Q: The target is the bacterial S23 ribosomal protein, and the binder is an antibody Fv, numbered sequentially along each chain.

Target: MLENIHHNIAKGSWFEKDLCEQMGNVGSEVGRAVNWQKKGNAAQQEKALDRAFDLLDLTMSDSRWQKSARLKEICRVRELLADVFYGENQYHDSPAGLEKYFYQFALMARLSK

Starting design: VH: QVQLQESGAGLVKPSETLSLTCGVAGGSISDYPWSWIRQPPGKGLEWIGEIIQGGRTVYNPSLKSRVTISVDTSKSQFSLKLSSVTAADTAVYYCARNLGENIYDGALAYWGQGTLVTVSS VL: DIQMTQSPSILSASVGDRVTITCRASQSVLENLAWYQQKPGKAPTLVIYDIFVLHSGVPSRFSGTESGTEFTLTISSLQPDDFATYYCQQYISVPWTFGQGTKLEIK

Computed backbone of the complex, before any changes:
């Protein structure tokens, strides 16, 4: 009972965030992954990426974005993230470039407060 | 290692402006976010706001209407002004640097020693 | 605003004890949680960031963990230098907020 209440509150608070906040938080995990990659710690890098993908999946499940062009954009960002870290990097993006992309959402969320 | 030190008047009259400066040594002031934090005597910590790369500022909404944070890169200093002060603004004021250059790295890794500002007639 | 609630407010313990301080966030803070130590008359010092990563120079007897929506700071074998007030802090959403503090006192 109590554990389910805490779990539901955590999930509920995610869906109270606007898109800039959600994507900025994904950026926090991508930034951690980039830092661990620079330090050569593959285990911590993978954990940070797993959390980033989980957050993107939560954002894709948010009903506010599912019937709009925003879902298409979120799916594309997920594809780019996977390609840069696990794929052939066919778009020649970089981990730092993706971190900079997510930074703009975090900045907008922070400035709107 | 970076070192921070607060300075300014320790006594401010009600309705006037509290003004503090943080001197920064041992690092580049323009590469990091910098914060002001306050602690009323015997109480907890309150984040006032920050100045980030490019001179942009982010303030605690509870104080936003009264707060100005600015930076002077040539002097390696950043400052706090808090207008229209009352006794409730009496606190130890700290400046601090974020852990990392990205705004995601918002843990406060380096703190000044703190300066008590008393608001009294 | 994300409210950070610490418990206990005061903790009495002896040198050598294992102590645990908890912090609960009112919303998810992801990995963006830090712990600070503050001694009387001194500025806070960073102990742990990103839930469990020790800041440079912090002894290995300090550790951080997460359980559901609660975060813990543990000192495995309390030393005299560890008697202080401890604060948690979230840095995911503006305004950044701190817990109200836990004073760790000698018994």
């Amino acid at each position: 009972m109590l554990e389910n209440i805490h779990h539901n509150i955590a999930k509920g608070s995610w869906f109270e965030k606007d898109l800039c906040e959600q994507m900025g938080n994904v950026g926090s995990e991508v930034g951690r992954a980039v830092n661990w990659q620079k330090k050569g710690n593959a285990a911590q890098q993978e954990k940070a990426l797993d959390r980033a993908f989980d957050l993107l999946d939560l954002t894709m499940s948010d009903s506010r974005w599912q019937k709009s062009a925003r879902l298409k954009e979120i799916c594309r960002v997920r594809e780019l993230l996977a390609d840069v870290f696990y794929g052939e990097n066919q778009y020649h993006d970089s981990p730092a470039g993706l971190e900079k992309y997510f930074y703009q959402f975090a900045l907008m969320a922070r400035l709107s407060k | 290692q970076v070192q921070l030190q607060e300075s300014g008047a320790g006594l401010v009259k009600p309705s006037e402006t509290l003004s503090l400066t943080c001197g920064v040594a041992g690092g580049s002031i323009s590469d990091y976010p910098w914060s002001w934090i306050r602690q009323p005597p015997g109480k907890g910590l309150e984040w006032i706001g920050e100045i980030i790369q490019g001179g942009r500022t982010v303030y605690n909404p509870s104080l936003k209407s009264r707060v100005t944070i600015s930076v002077d890169t040539s002097k390696s200093q950043f400052s706090l002004k808090l207008s229209s002060v009352t006794a409730a603004d009496t606190a130890v004021y700290y400046c601090a640097r974020n852990l990392g250059e990205n705004i995601y790295d918002g843990a406060l890794a380096y703190w000044g020693q703190g300066t008590l500002v008393t608001v009294s007639s | 605003d994300i409210q950070m609630t610490q418990s206990p407010s005061i903790l009495s313990a002896s040198v050598g004890d294992r102590v645990t301080i908890t912090c609960r966030a009112s919303q998810s803070v992801l990995e963006n949680l830090a712990w600070y130590q503050q001694k009387p008359g001194k500025a806070p010092t960073l102990v742990i960031y990103d839930i469990f990563v020790l800041h440079s120079g912090v002894p290995s007897r300090f550790s951080g963990t997460e359980s559901g929506t609660e975060f813990t700071l543990t000192i495995s074998s309390l030393q005299p230098d560890d008697f202080a007030t401890y604060y948690c802090q979230q840095y995911i959403s503006v305004p950044w907020t701190f817990g109200q503090g836990t004073k760790l006192e000698i018994k």

How does this design sit on the target?

A: All structures and outcomes here come from computation, not experiment. The Fv lies against a mostly helical surface. In CDR-H3, VH Ile103 and Tyr104 rest on target Tyr103 and Ala106. Target Arg110 forms a salt bridge with VH Glu50, while VL Glu31 and Asp50 pair with target Arg51 and Arg32, respectively.

Q: The first step combines VH L99I and Y104F in CDR-H3 with VL I92V in CDR-L3. What happens?

A: Predicted affinity decreases, so the starting design remains the current lead. Originally, VH Leu99 has no steady target contact, VH Tyr104 reaches across to target Gly27 and Ser28, and VL Ile92 touches target Asn25. The variant cannot be placed reliably, and no single mutation can be blamed.

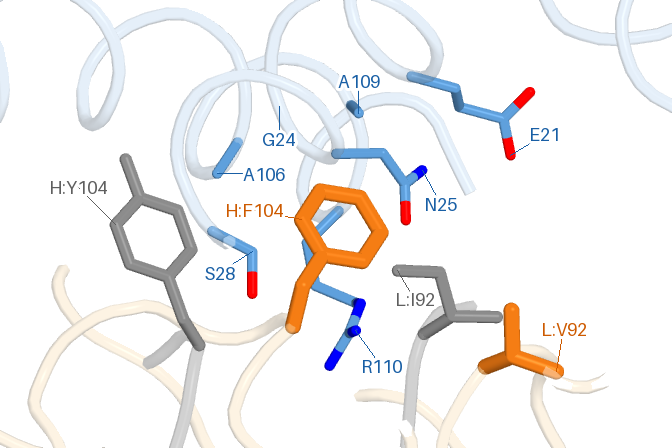
VH Y104F and VL I92V, with old side chains in gray, new ones in orange, and target residues including Asn25, Ser28 and Ala106 in blue. Each close-up shows one of several predicted models, with close polar atoms joined by dashes; a bond that most other predictions lack is treated as absent in the text.

Q: What about VH I103G, in CDR-H3?

A: It is predicted to be damaging and is dropped. The isoleucine lies against target Tyr103, Ala106 and Arg110, with a backbone hydrogen bond to that arginine. No dependable pose emerges for glycine, which probably gives up the packing and loosens the loop.

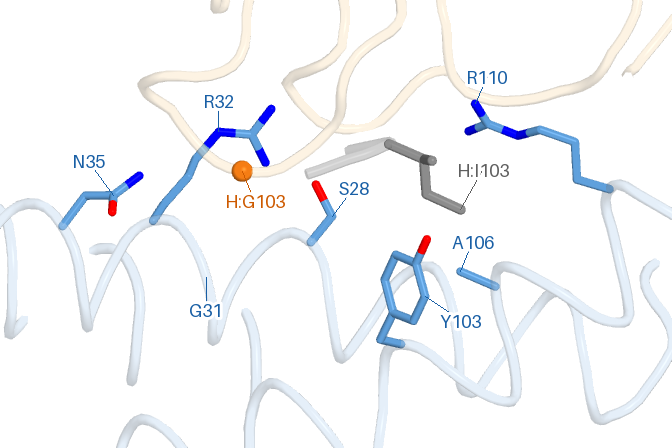
VH I103G, overlaid on the earlier pose near target Tyr103, Ala106 and Arg110.

Q: How does VL E31A, in CDR-L1, fare?

A: Predicted affinity falls, and the current lead stays. The glutamate sits near the like charge of target Glu29, but also contacts target Arg32 and pairs with Arg51. Alanine's placement is uncertain; losing those contacts may cost more than easing the repulsion gains.

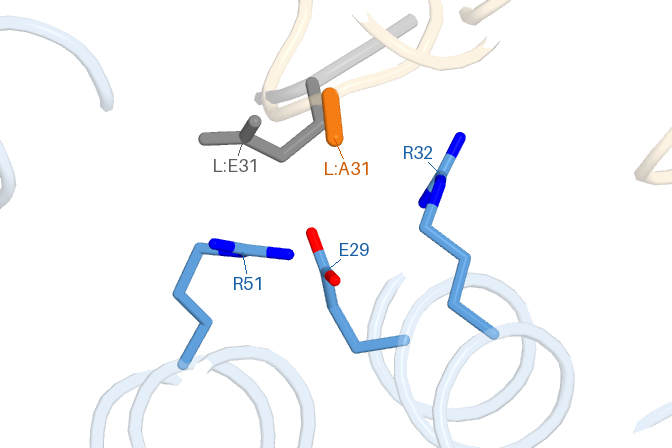
VL E31A beside target Glu29, Arg32 and Arg51.

Q: And VL D50N in CDR-L2 with VL V94T in CDR-L3?

A: The pair is predicted to be damaging and is not kept. VL Asp50 normally pairs with target Arg32, and VL Val94 leans on target Arg110 and Lys113. Removing the charge or making the valine site polar could each hurt, but there is no trustworthy structure to tell them apart.

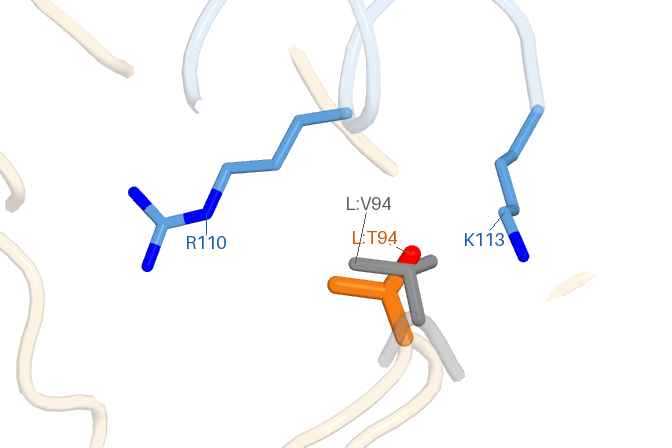
VL V94T beside target Arg110 and Lys113.

Q: What does VH Y104F do alone?

A: Predicted affinity increases greatly, making this the current lead. The ring keeps its contacts with target Gly27, Ser28, Tyr103 and Ala106 and adds Glu99 and Phe102, suggesting that it fits this site better without a hydroxyl. Nearby, VH Glu101 gains a salt bridge to target Lys39, and the hydrogen bond to target Glu99 passes from VH Asn102 to the VH Ile103 backbone, though VH Glu50 loses its salt bridge. The first step's loss therefore probably involves one or both of its other mutations.

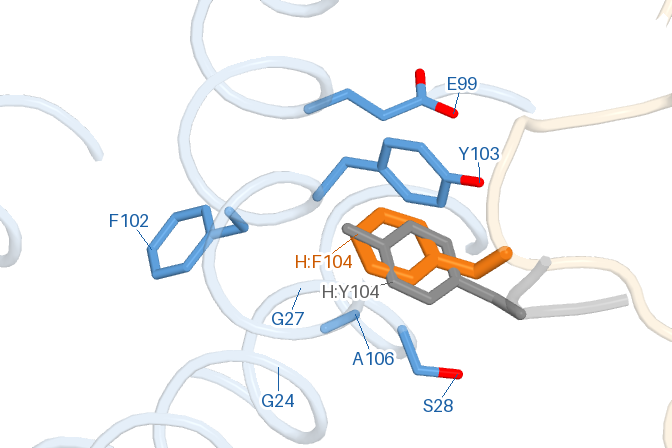
VH Y104F among target Gly27, Ser28, Glu99, Phe102, Tyr103 and Ala106.

Q: The next step brings VH D105P in CDR-H3, VL E31Y in CDR-L1 and VL W96Y in CDR-L3. What is the result?

A: The set is predicted to be advantageous, and all three join the current lead. VH Pro105 meets target Arg110, whereas the aspartate has no stable contact. VL Tyr96 only grazes that arginine, but VH Glu50 regains its salt bridge to it. VL Tyr31 gives up a salt bridge, lies against target Ile5 and Arg51, and hydrogen-bonds through its backbone to target Arg32. Unlike alanine, it may relieve the repulsion while still filling the space, although no mutation can be credited individually.

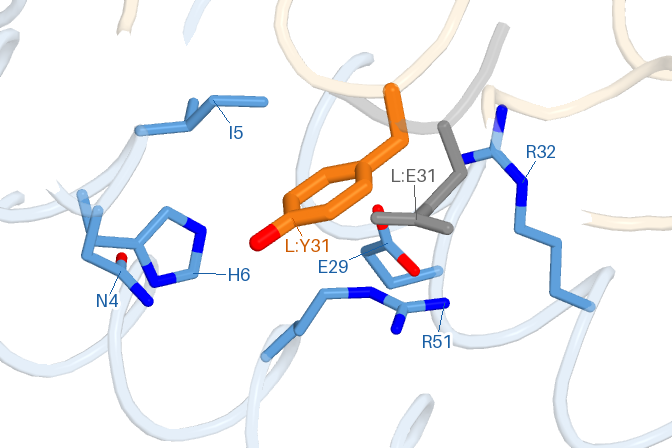
VL E31Y near target Ile5, Glu29, Arg32 and Arg51.

Q: What follows from VH I103V with VL D50W?

A: Predicted affinity drops sharply, so neither is kept. In the current lead, VH Ile103 touches target Lys100 and Tyr103, and VL Asp50 pairs with target Arg32. The variant has no reliable pose, but valine would offer less reach, and tryptophan would replace a complementary charge with bulk.

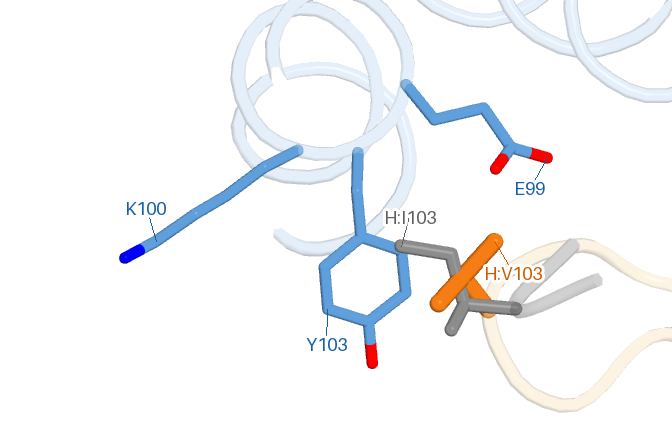
VH I103V beside target Glu99, Lys100 and Tyr103.

Q: And VH I103V with VL Y31F and D50N?

A: This is predicted to be very damaging as well and is discarded. Its contacts cannot be assigned with confidence. Besides shortening VH Ile103, it removes the hydroxyl from the ring on target Ile5 and Arg51, and the charge facing target Arg32. Each set that replaces VL Asp50 fares worse, which suggests, without proving, that its salt bridge matters.

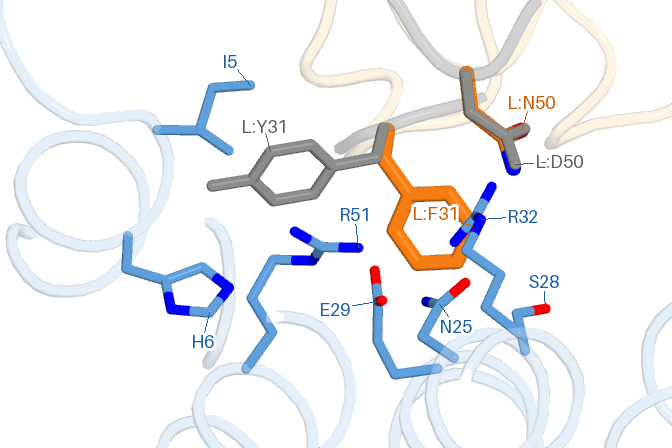
VL Y31F and D50N, overlaid on the earlier pose near target Ile5, Arg32 and Arg51.

Q: How about VL L30M and Y31H in CDR-L1, with VL Y91P in CDR-L3?

A: There is a large decrease in predicted affinity, and the current lead stands. VL Met30 keeps target Ile9 but trades Asn25 for Trp14, and VL His31 loses target Ile5. VL Tyr91 only brushes target Arg32, yet proline there may distort the loop, since neighbouring VL Ile92 loses its packing against target Asn25.

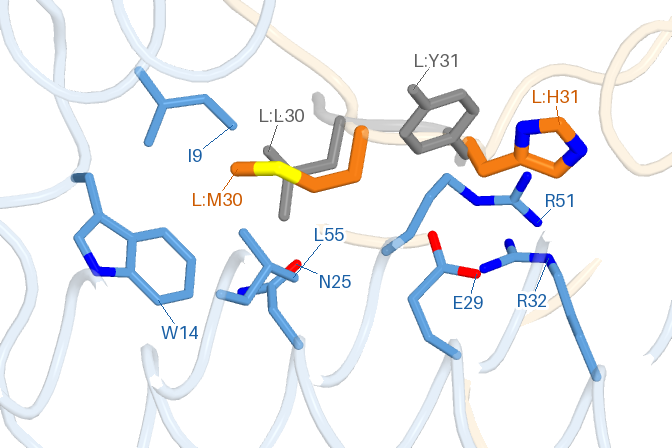
VL Y31H and L30M near target Ile9, Trp14, Asn25, Arg32 and Arg51.

Q: What does VL I92L do?

A: It lowers predicted affinity, so isoleucine stays. Isoleucine sits against target Asn25, whereas leucine only skims that residue and target Lys17. As the two side chains are the same size, the position of the branch probably matters.

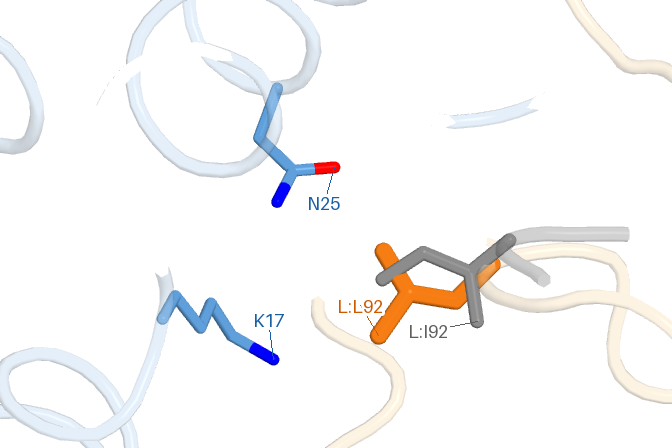
VL I92L beside target Lys17 and Asn25.

Q: What about VH R56L in CDR-H2 with VH I103L in CDR-H3?

A: Predicted affinity increases, and both enter the current lead. VH Arg56 hardly reaches target Leu107 and Leu111, while leucine settles against both, plausibly a better match for a nonpolar patch. VH Leu103 keeps target Tyr103, loses Lys100 and gains a backbone hydrogen bond to Arg110. VH Ile52 also comes against that arginine, and hydrogen bonds form from VH Glu101 to target Asn35 and from VH Lys64 to the target Lys113 backbone. Either mutation, or both, could be responsible.

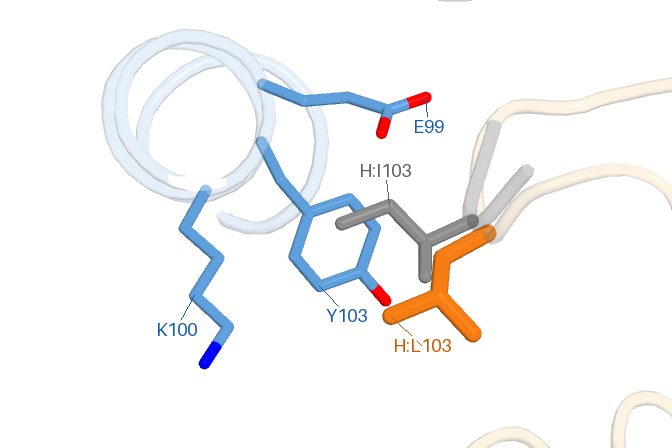
VH I103L beside target Glu99, Lys100 and Tyr103.

Q: And VH I52L in CDR-H2, with VH N102T and L108F in CDR-H3?

A: They are predicted to be tolerated, with little change, and are not carried forward. VH Thr102 firms up a marginal contact with target Gly31, while VH Leu52 sits more loosely on target Arg110. VH position 108 has no steady contact either way. The backbone hydrogen bond of VH Leu103 moves from target Arg110 to Glu99, so gains and losses may cancel.

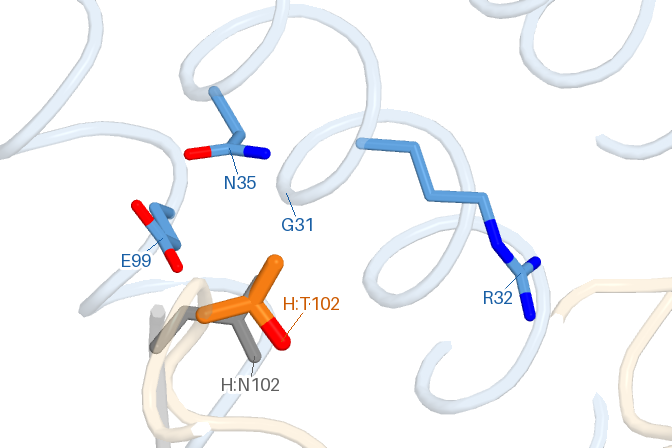
VH N102T near target Gly31, Arg32, Asn35 and Glu99.

Q: What happens with VL L30R, Y31N and I92Y?

A: Predicted affinity falls steeply, leaving the current lead in place. The original side chains cover target Ile5, Ile9, Asn25 and Arg51. No convincing pose is available for the variant, but adding a charge, removing one ring and introducing another plausibly spoils that fit.

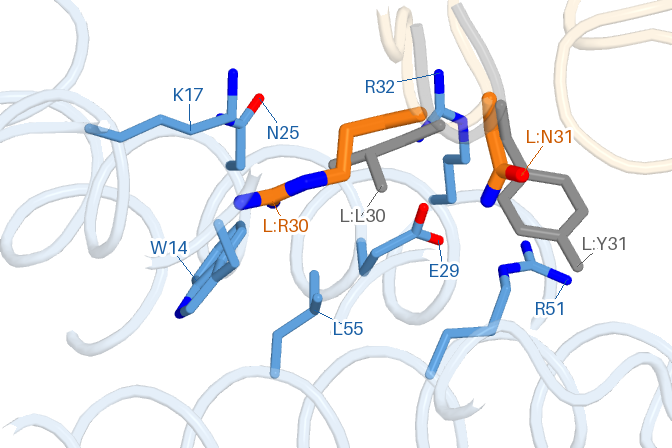
VL L30R and Y31N, overlaid on the earlier pose near target Asn25, Arg32 and Arg51.

Q: How do VH E101I and F104V in CDR-H3 fare with VL F52D in CDR-L2?

A: The combination is predicted to be severely damaging and is dropped. VH Ile101 loses the glutamate's bonds to target Asn35 and Lys39, and VH Val104 retains only target Gly31 from the ring's broad footprint. VL Asp52 turns a marginal contact site into a salt bridge with target Lys47, apparently too little to compensate.

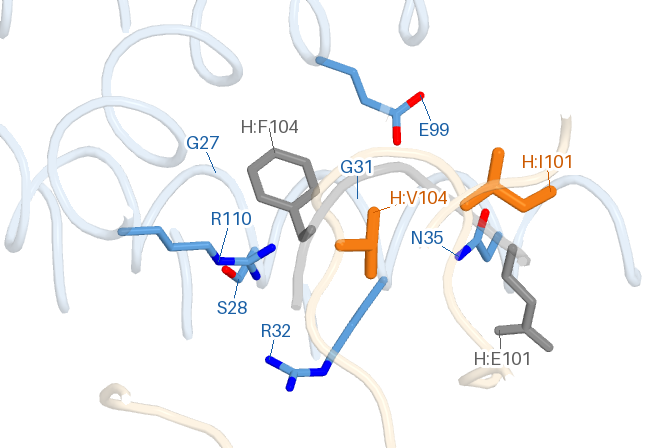
VH F104V and E101I near target Gly27, Ser28, Gly31, Asn35 and Glu99.

Q: What about VL N32I, in CDR-L1?

A: Predicted affinity decreases greatly, so asparagine stays. Its amide hydrogen-bonds to target Arg32, which isoleucine merely grazes. The backbone bonds from VL Tyr31 to target Arg32 and from VH Leu103 to target Arg110 also disappear, suggesting that this small polar residue helps seat the wider interface.

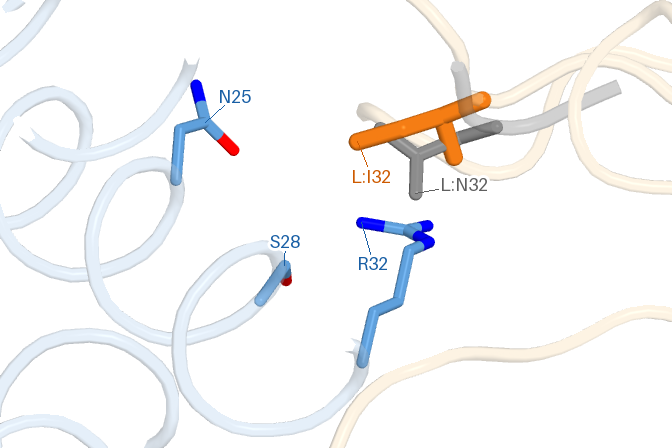
VL N32I beside target Asn25, Ser28 and Arg32.

Q: Which design is best overall?

A: It is the current lead, with VH R56L, I103L, Y104F and D105P and VL E31Y and W96Y. Its interface is modelled with confidence, and its predicted affinity is far above that of the start.

Final design: VH: QVQLQESGAGLVKPSETLSLTCGVAGGSISDYPWSWIRQPPGKGLEWIGEIIQGGLTVYNPSLKSRVTISVDTSKSQFSLKLSSVTAADTAVYYCARNLGENLFPGALAYWGQGTLVTVSS VL: DIQMTQSPSILSASVGDRVTITCRASQSVLYNLAWYQQKPGKAPTLVIYDIFVLHSGVPSRFSGTESGTEFTLTISSLQPDDFATYYCQQYISVPYTFGQGTKLEIK

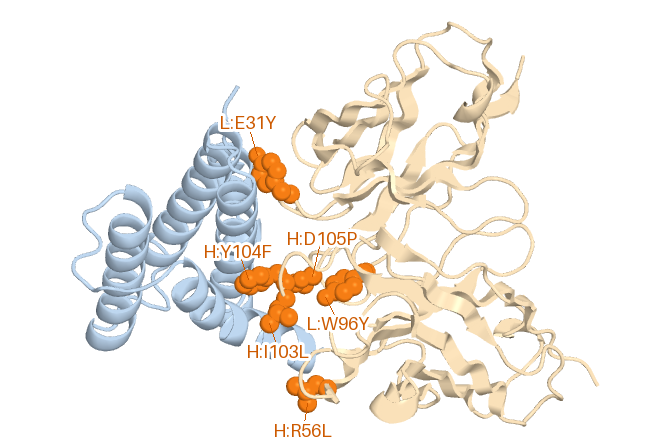
The final complex, with the target pale blue, the binder pale orange and the mutated side chains as orange spheres.

Q: What does this target want from a binder?

A: The predictions most clearly favor phenylalanine at VH 104, spanning the target helices that carry Gly27 and Tyr103. They also favor a sizeable aliphatic side chain at VH 103 and isoleucine at VL 92. Leucine at VH 56, proline at VH 105, leucine at VL 30 and tyrosine at VL 31 appear to suit their sites, though the evidence comes from combined mutations.

Around this packing, the favored design gives the target's basic residues polar partners: VL Asn32 and Asp50 for target Arg32, VH Glu101 for target Lys39, and VH Glu50 for target Arg110. Of these, only VL Asn32 is tested alone. The predictions argue against replacing such partners with nonpolar residues, shrinking VH 103, VH 104 or VL 31, and assuming that similar side chains are interchangeable.